Mutations of a minibinder against an L,D-transpeptidase domain

The site posed a mixed chemical problem: an exposed strand edge and a neighbouring helix presented nonpolar side chains among charged ones, and a binder had to accommodate both. The target was the L,D-TPase catalytic domain-containing protein of Roseibacillus persicicus. All structures and effects on binding came from computational prediction, not laboratory measurement.

Target sequence: MERGKGAIEISLQDQRLTLRDDKGRTVIETDCSTGIDGRETPTGTFRIKEMIVDKRSNKYGKYVSKETGEVIVEKSWEVSQKPPGTEYLGIAMPYWMRLTWDGVGIHVGEFPKGYRTSFGCIRMPEEVQPLIYERSRLGMPVTVRL

Starting minibinder: MSEYFKDLNKELNKALDENGAVTEKDLKKIFKKLSKKFPNPLPATLGKDGKPAFDVYVKDGVLRIEMR

The binder's first helix lay against the target helix bearing L131 and R135, and its second strand paired with the target strand at V27–D31. Each variant was compared with the parent sequence, the best design up to that point. All mutations were in the binder.

1. N9→L replaced a first-helix asparagine that packed on target L131 and hydrogen-bonded to E134 and R135. Of the two sequences, the variant was predicted to be much the better binder, and it became the parent. Leucine gave up the hydrogen bonds and packed on target P130 and L131, while binder L12 shifted onto L131. Covering this nonpolar patch was probably worth more than the polar contacts.

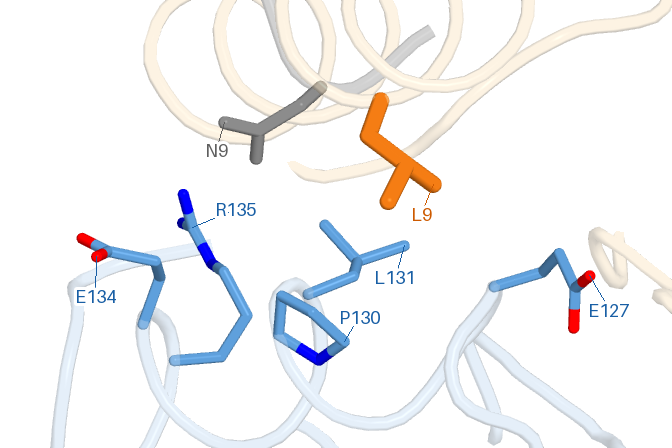
N9→L near target P130, L131, E134 and R135, with the old side chain gray, the new one orange and target residues blue. Here and below, any dashes link polar atoms that lie close in one sampled model; the text follows the consensus of the predictions, so the two can differ.

2. N13→Q/M67→W changed a helix residue hydrogen-bonded to target R135 and a second-strand residue packed on target D31, F111 and K113. Predicted binding weakened. Glutamine reached target L131 and still bonded to R135, while tryptophan added packing on P125, but their backbone hydrogen bonds to R135 and K113 were lost. Either mutation could have been responsible.

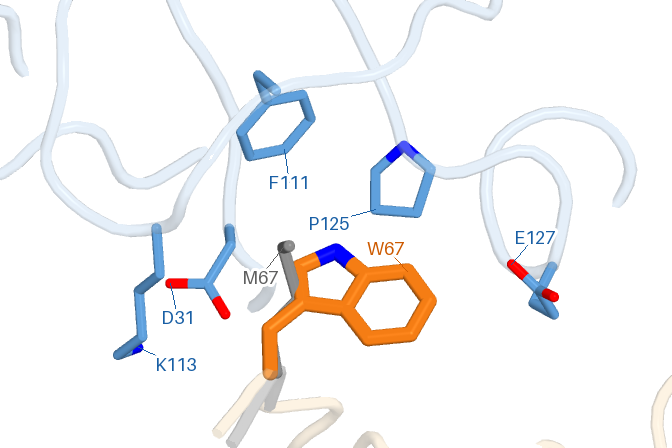
M67→W near target D31, F111, K113 and P125.

3. F5→V/I65→R altered a helix residue resting on target E127 and a strand residue that paired with target E29 and packed on V128. Modelled binding improved, and both mutations were carried forward. Valine touched target E126 and E127. Arginine added backbone pairing with target D31, packing on T30 and P125, and salt bridges to D31 and E127. Fuller strand pairing may have helped, but neither mutation was tested alone.

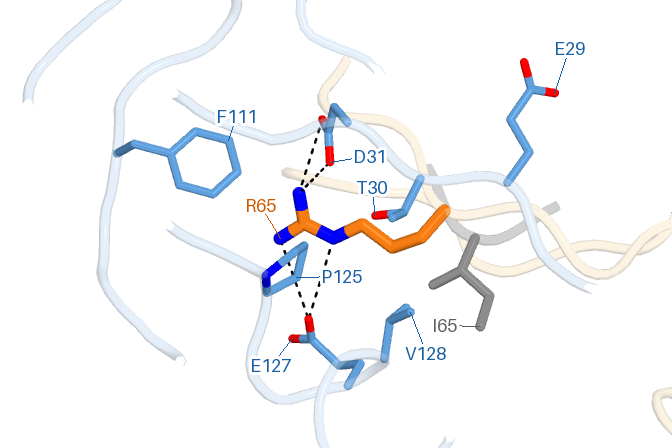
I65→R near target E29, D31, P125, E127 and V128.

4. M67→K replaced the methionine lying against target D31, F111, P112 and K113. Complex formation was predicted to be essentially unaffected, and the parent was retained. Lysine kept the backbone hydrogen bonds, packed on target F111 and K113, and bonded to the F111 backbone, perhaps offsetting its reduced packing.

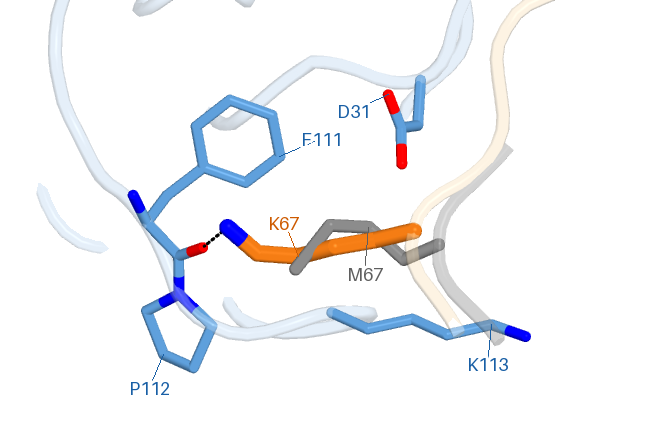
M67→K near target D31, F111, P112 and K113.

5. M1→N/V5→Y changed the binder's N-terminal residue, which touched target E126, and the valine against target E126 and E127. This form performed far worse than the parent in prediction, yielding no reliable bound arrangement. Crowding by tyrosine was an uncertain explanation, since the similarly sized phenylalanine had fitted there earlier.

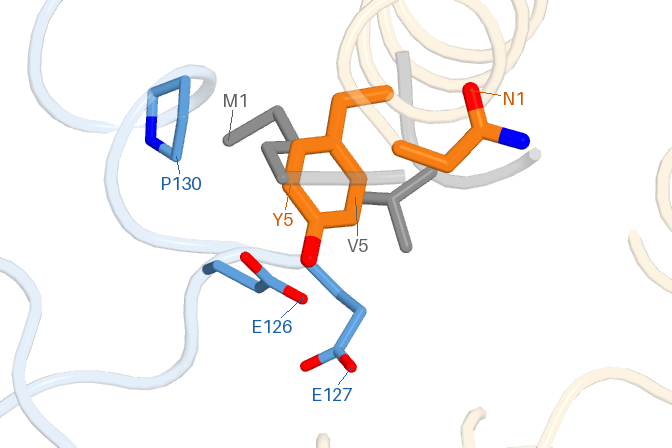
V5→Y and M1→N, overlaid on the parent's pose near target E126, E127 and P130.

6. M67→R again replaced the methionine beside target F111 and K113. Predicted affinity was maintained, and the parent stood. Arginine retained only the backbone hydrogen bond to target D31, suggesting that side-chain packing here contributed little.

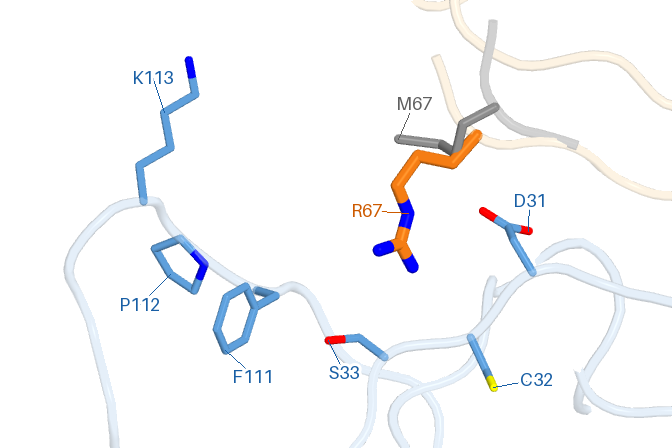
M67→R near target D31, F111, P112 and K113.

7. V62→W/M67→D altered both ends of the second strand, where valine packed on target T26 and I28 and methionine lay against target D31 and F111. The parent was by far the better predicted binder, and the variant could not be placed with confidence. Tryptophan may have crowded the strand edge, or aspartate may have been repelled by target D31.

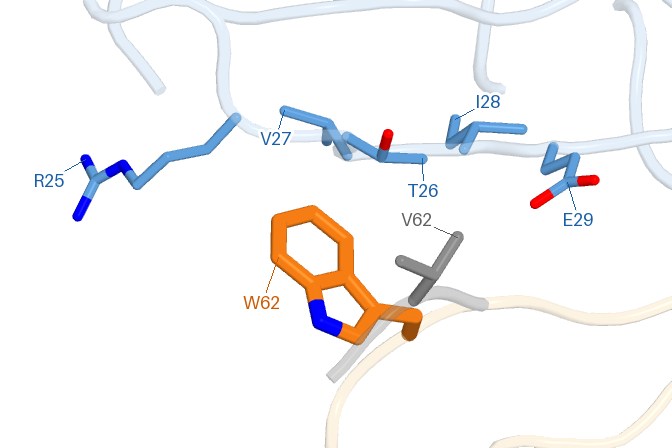
V62→W near target T26, V27 and I28.

8. L9→G/N13→M/E66→W/M67→Q changed residues that respectively packed on target E127, P130 and L131, bonded to R135, formed a salt bridge with R16, and packed around F111. Computed binding weakened greatly. Glycine scarcely reached the target, methionine traded the R135 bonds for packing, and tryptophan lay on R16 without a charge pair. Glutamine bonded to the target F111 backbone. Losing leucine was a plausible cause, particularly as glycine also destabilizes helices, but its share was not isolated.

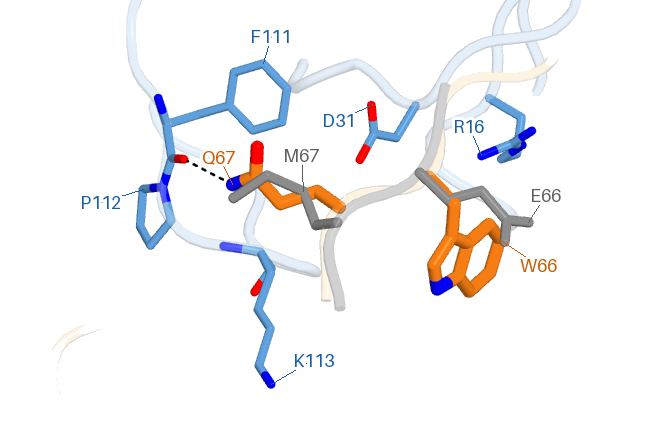
M67→Q and E66→W near target R16, D31, F111 and K113.

9. R68→P replaced the binder's C-terminal residue, which only grazed target K113. Modelled binding held, and the mutation was not adopted. Proline made equally marginal contact, consistent with a position at the fringe of the interface.

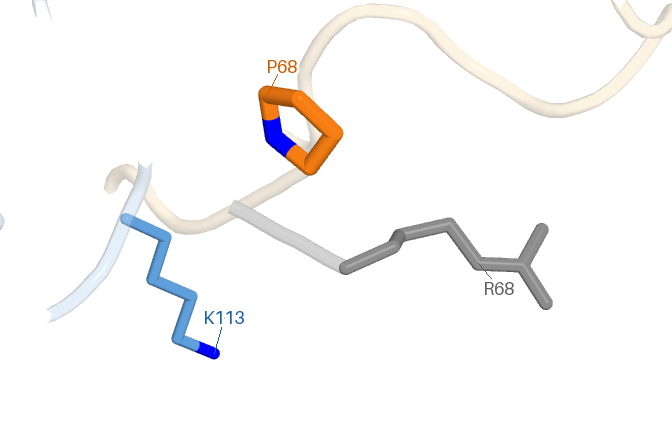
R68→P near target K113.

10. N13→Y replaced the asparagine that packed on target L131 and bonded to R135 through both side chain and backbone. The mutation was predicted to strongly disfavor complex formation. Tyrosine packed on target P130, L131 and E134 and bonded to the P130 backbone, but lost R135. The added surface apparently could not replace a compact polar partner for that arginine.

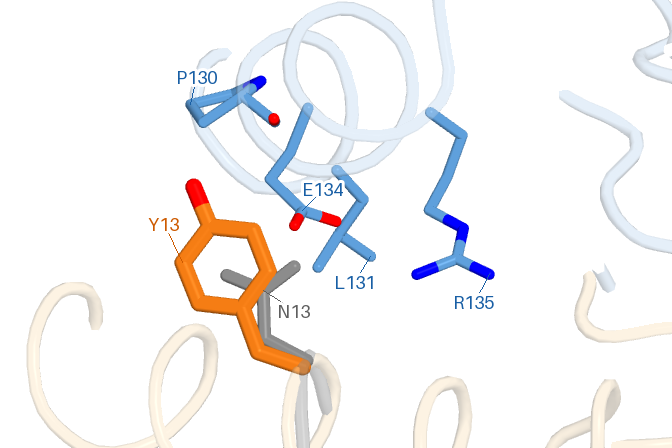
N13→Y near target P130, L131, E134 and R135.

11. F54→T/R65→I/M67→K/R68→L changed a first-strand residue on target E127, the arginine bridging target D31 and E127, the methionine beside target F111, and the terminus near K113. This form performed better in prediction and became the parent. Threonine still touched target E127, which gained a hydrogen bond from binder T45. Isoleucine kept the strand pairing and the packing on target T30, P125 and V128, so arginine's salt bridges appeared dispensable. Lysine bonded to the target F111 backbone, and leucine made no lasting contact. The smaller residue 54 may have let T45 approach, although no single mutation could be credited.

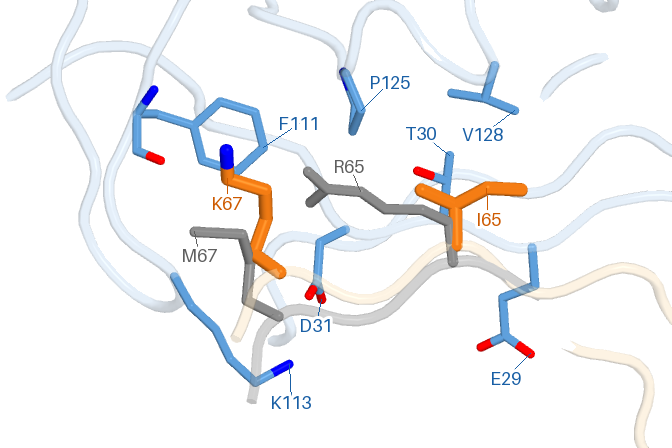
R65→I and M67→K near target E29, D31, F111, K113 and V128.

12. L9→R/V62→D/L63→F/E66→R altered the leucine on target P130 and L131, the strand residues packed on target I28, and the glutamate bridging target R16 and K113. Predicted affinity fell sharply, and no dependable complex emerged. Placing charges on nonpolar contacts and reversing a charge beside basic target residues could each have contributed.

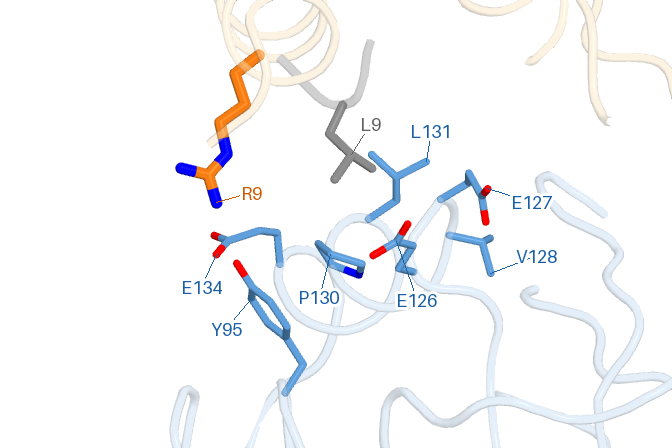
L9→R, overlaid on the parent's pose near target E127, P130, L131 and E134.

13. L9→A/L16→Y/E66→D/K67→D changed helix leucines packed on target L131 and, for L16, R135, together with strand residues contacting target R16, F111 and K113. The parent was much the stronger predicted binder. Alanine touched only target P130, and tyrosine left L131 for V27 and I28. Both aspartates lost target K113 and sat near the like-charged D31. Uncovering L131 and concentrating negative charge were both plausible causes.

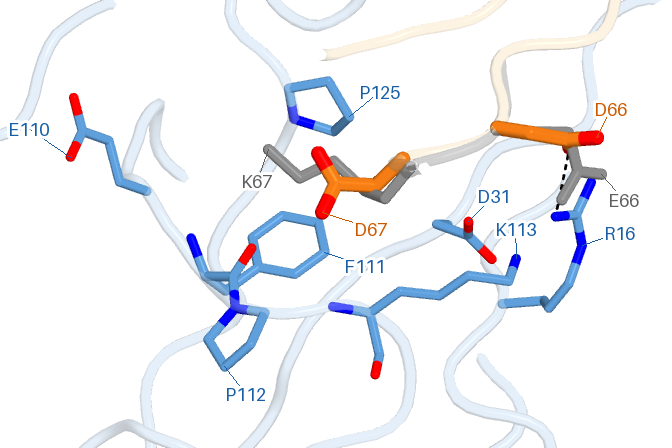
K67→D and E66→D near target R16, D31, F111 and K113.

14. L12→K/D17→T replaced a helix leucine on target L131 and an aspartate that formed salt bridges with target R3 and R135. Computed binding weakened severely, leaving no credible docked structure. The mutations put a charge at the nonpolar patch and removed the arginines' acidic partner, and either might have sufficed.

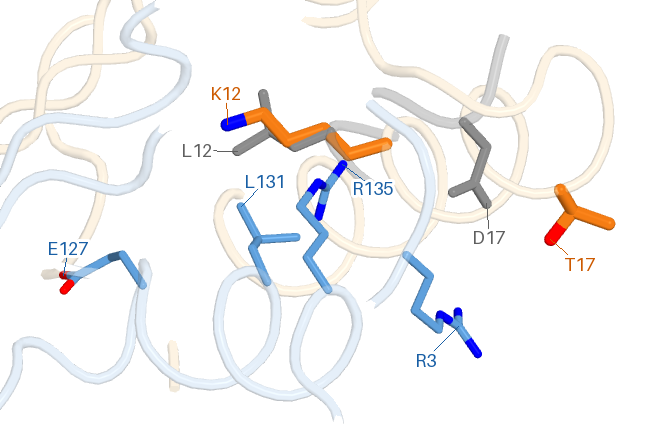
L12→K and D17→T near target R3, L131 and R135.

15. L63→M changed a strand residue that paired with target V27 and E29 and packed on I28. Modelled binding held, and the parent was kept. Methionine reproduced these contacts, as might be expected of a similarly sized nonpolar residue.

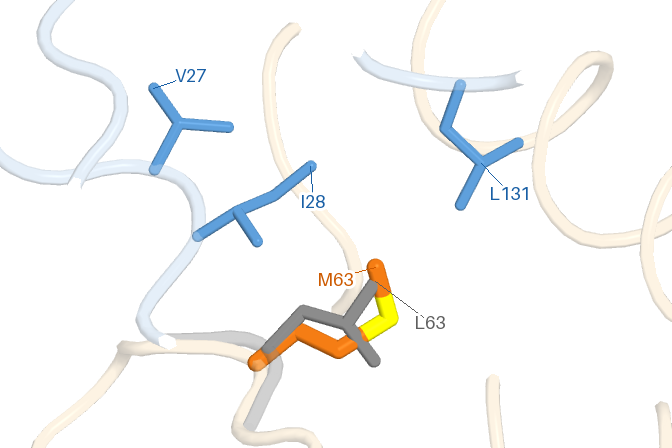
L63→M near target V27, I28 and L131.

16. L16→W/K67→T replaced the leucine on target L131 and R135 and the lysine against target D31, F111 and K113. The pair was predicted to strongly disfavor complex formation. Tryptophan, like tyrosine earlier, left target L131 for V27 and I28, and binder N13 also lost its packing on L131. Threonine gained a hydrogen bond to target D31 but lost K113 and the F111 backbone bond. The ring may have disturbed the helix's seating, though threonine's effect was not separated.

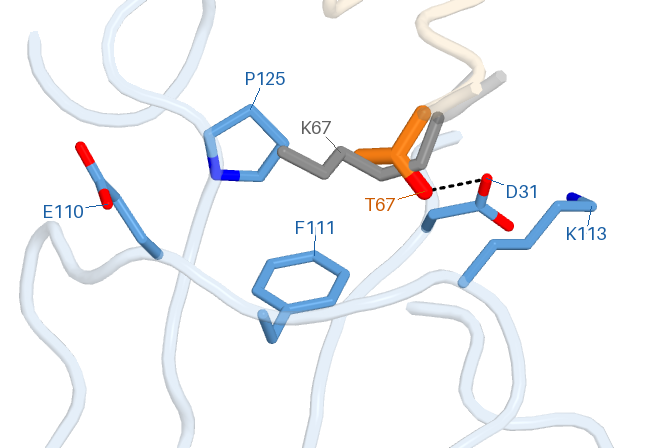
K67→T near target D31, F111 and K113.

Variant 11 was the best design overall. It differed from the start by F5→V/N9→L/F54→T/M67→K/R68→L and was predicted to bind far better, with a confidently modelled interface.

Final minibinder: MSEYVKDLLKELNKALDENGAVTEKDLKKIFKKLSKKFPNPLPATLGKDGKPATDVYVKDGVLRIEKL

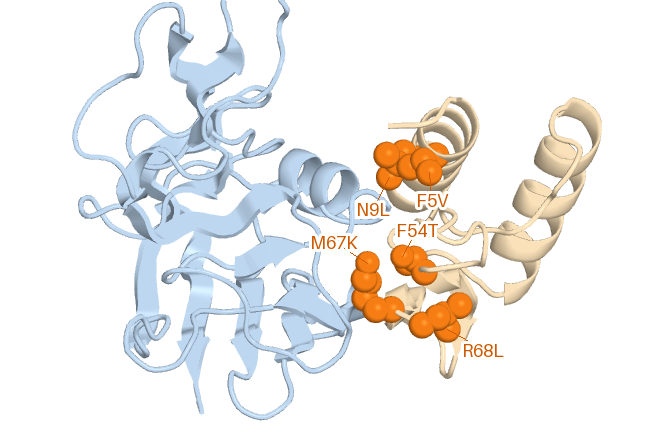
The final complex, with the target pale blue, the binder pale orange and side chains differing from the start as orange spheres.

The predictions favored aliphatic cover for target P130 and L131, most clearly leucine at binder position 9, with L12 and L16 also resting on L131. At the patch's edge, they favored a compact polar N13 for target R135, while binder D17 paired with R3 and R135. The binder's second strand supplied backbone pairing to target V27, E29 and D31, with leucine or methionine at 63, isoleucine or arginine at 65, and E66 facing target R16 and K113. The best design met target E127 with small residues at 5, 45 and 54. Position 67 accepted methionine, lysine or arginine, and 68 appeared permissive. Tyrosine at 13 was the clearest change to avoid. On evidence from combined mutations only, the predictions also disfavored tiny or charged residues at 9, lysine at 12, aromatic rings at 16 or 62, and aspartate at 67.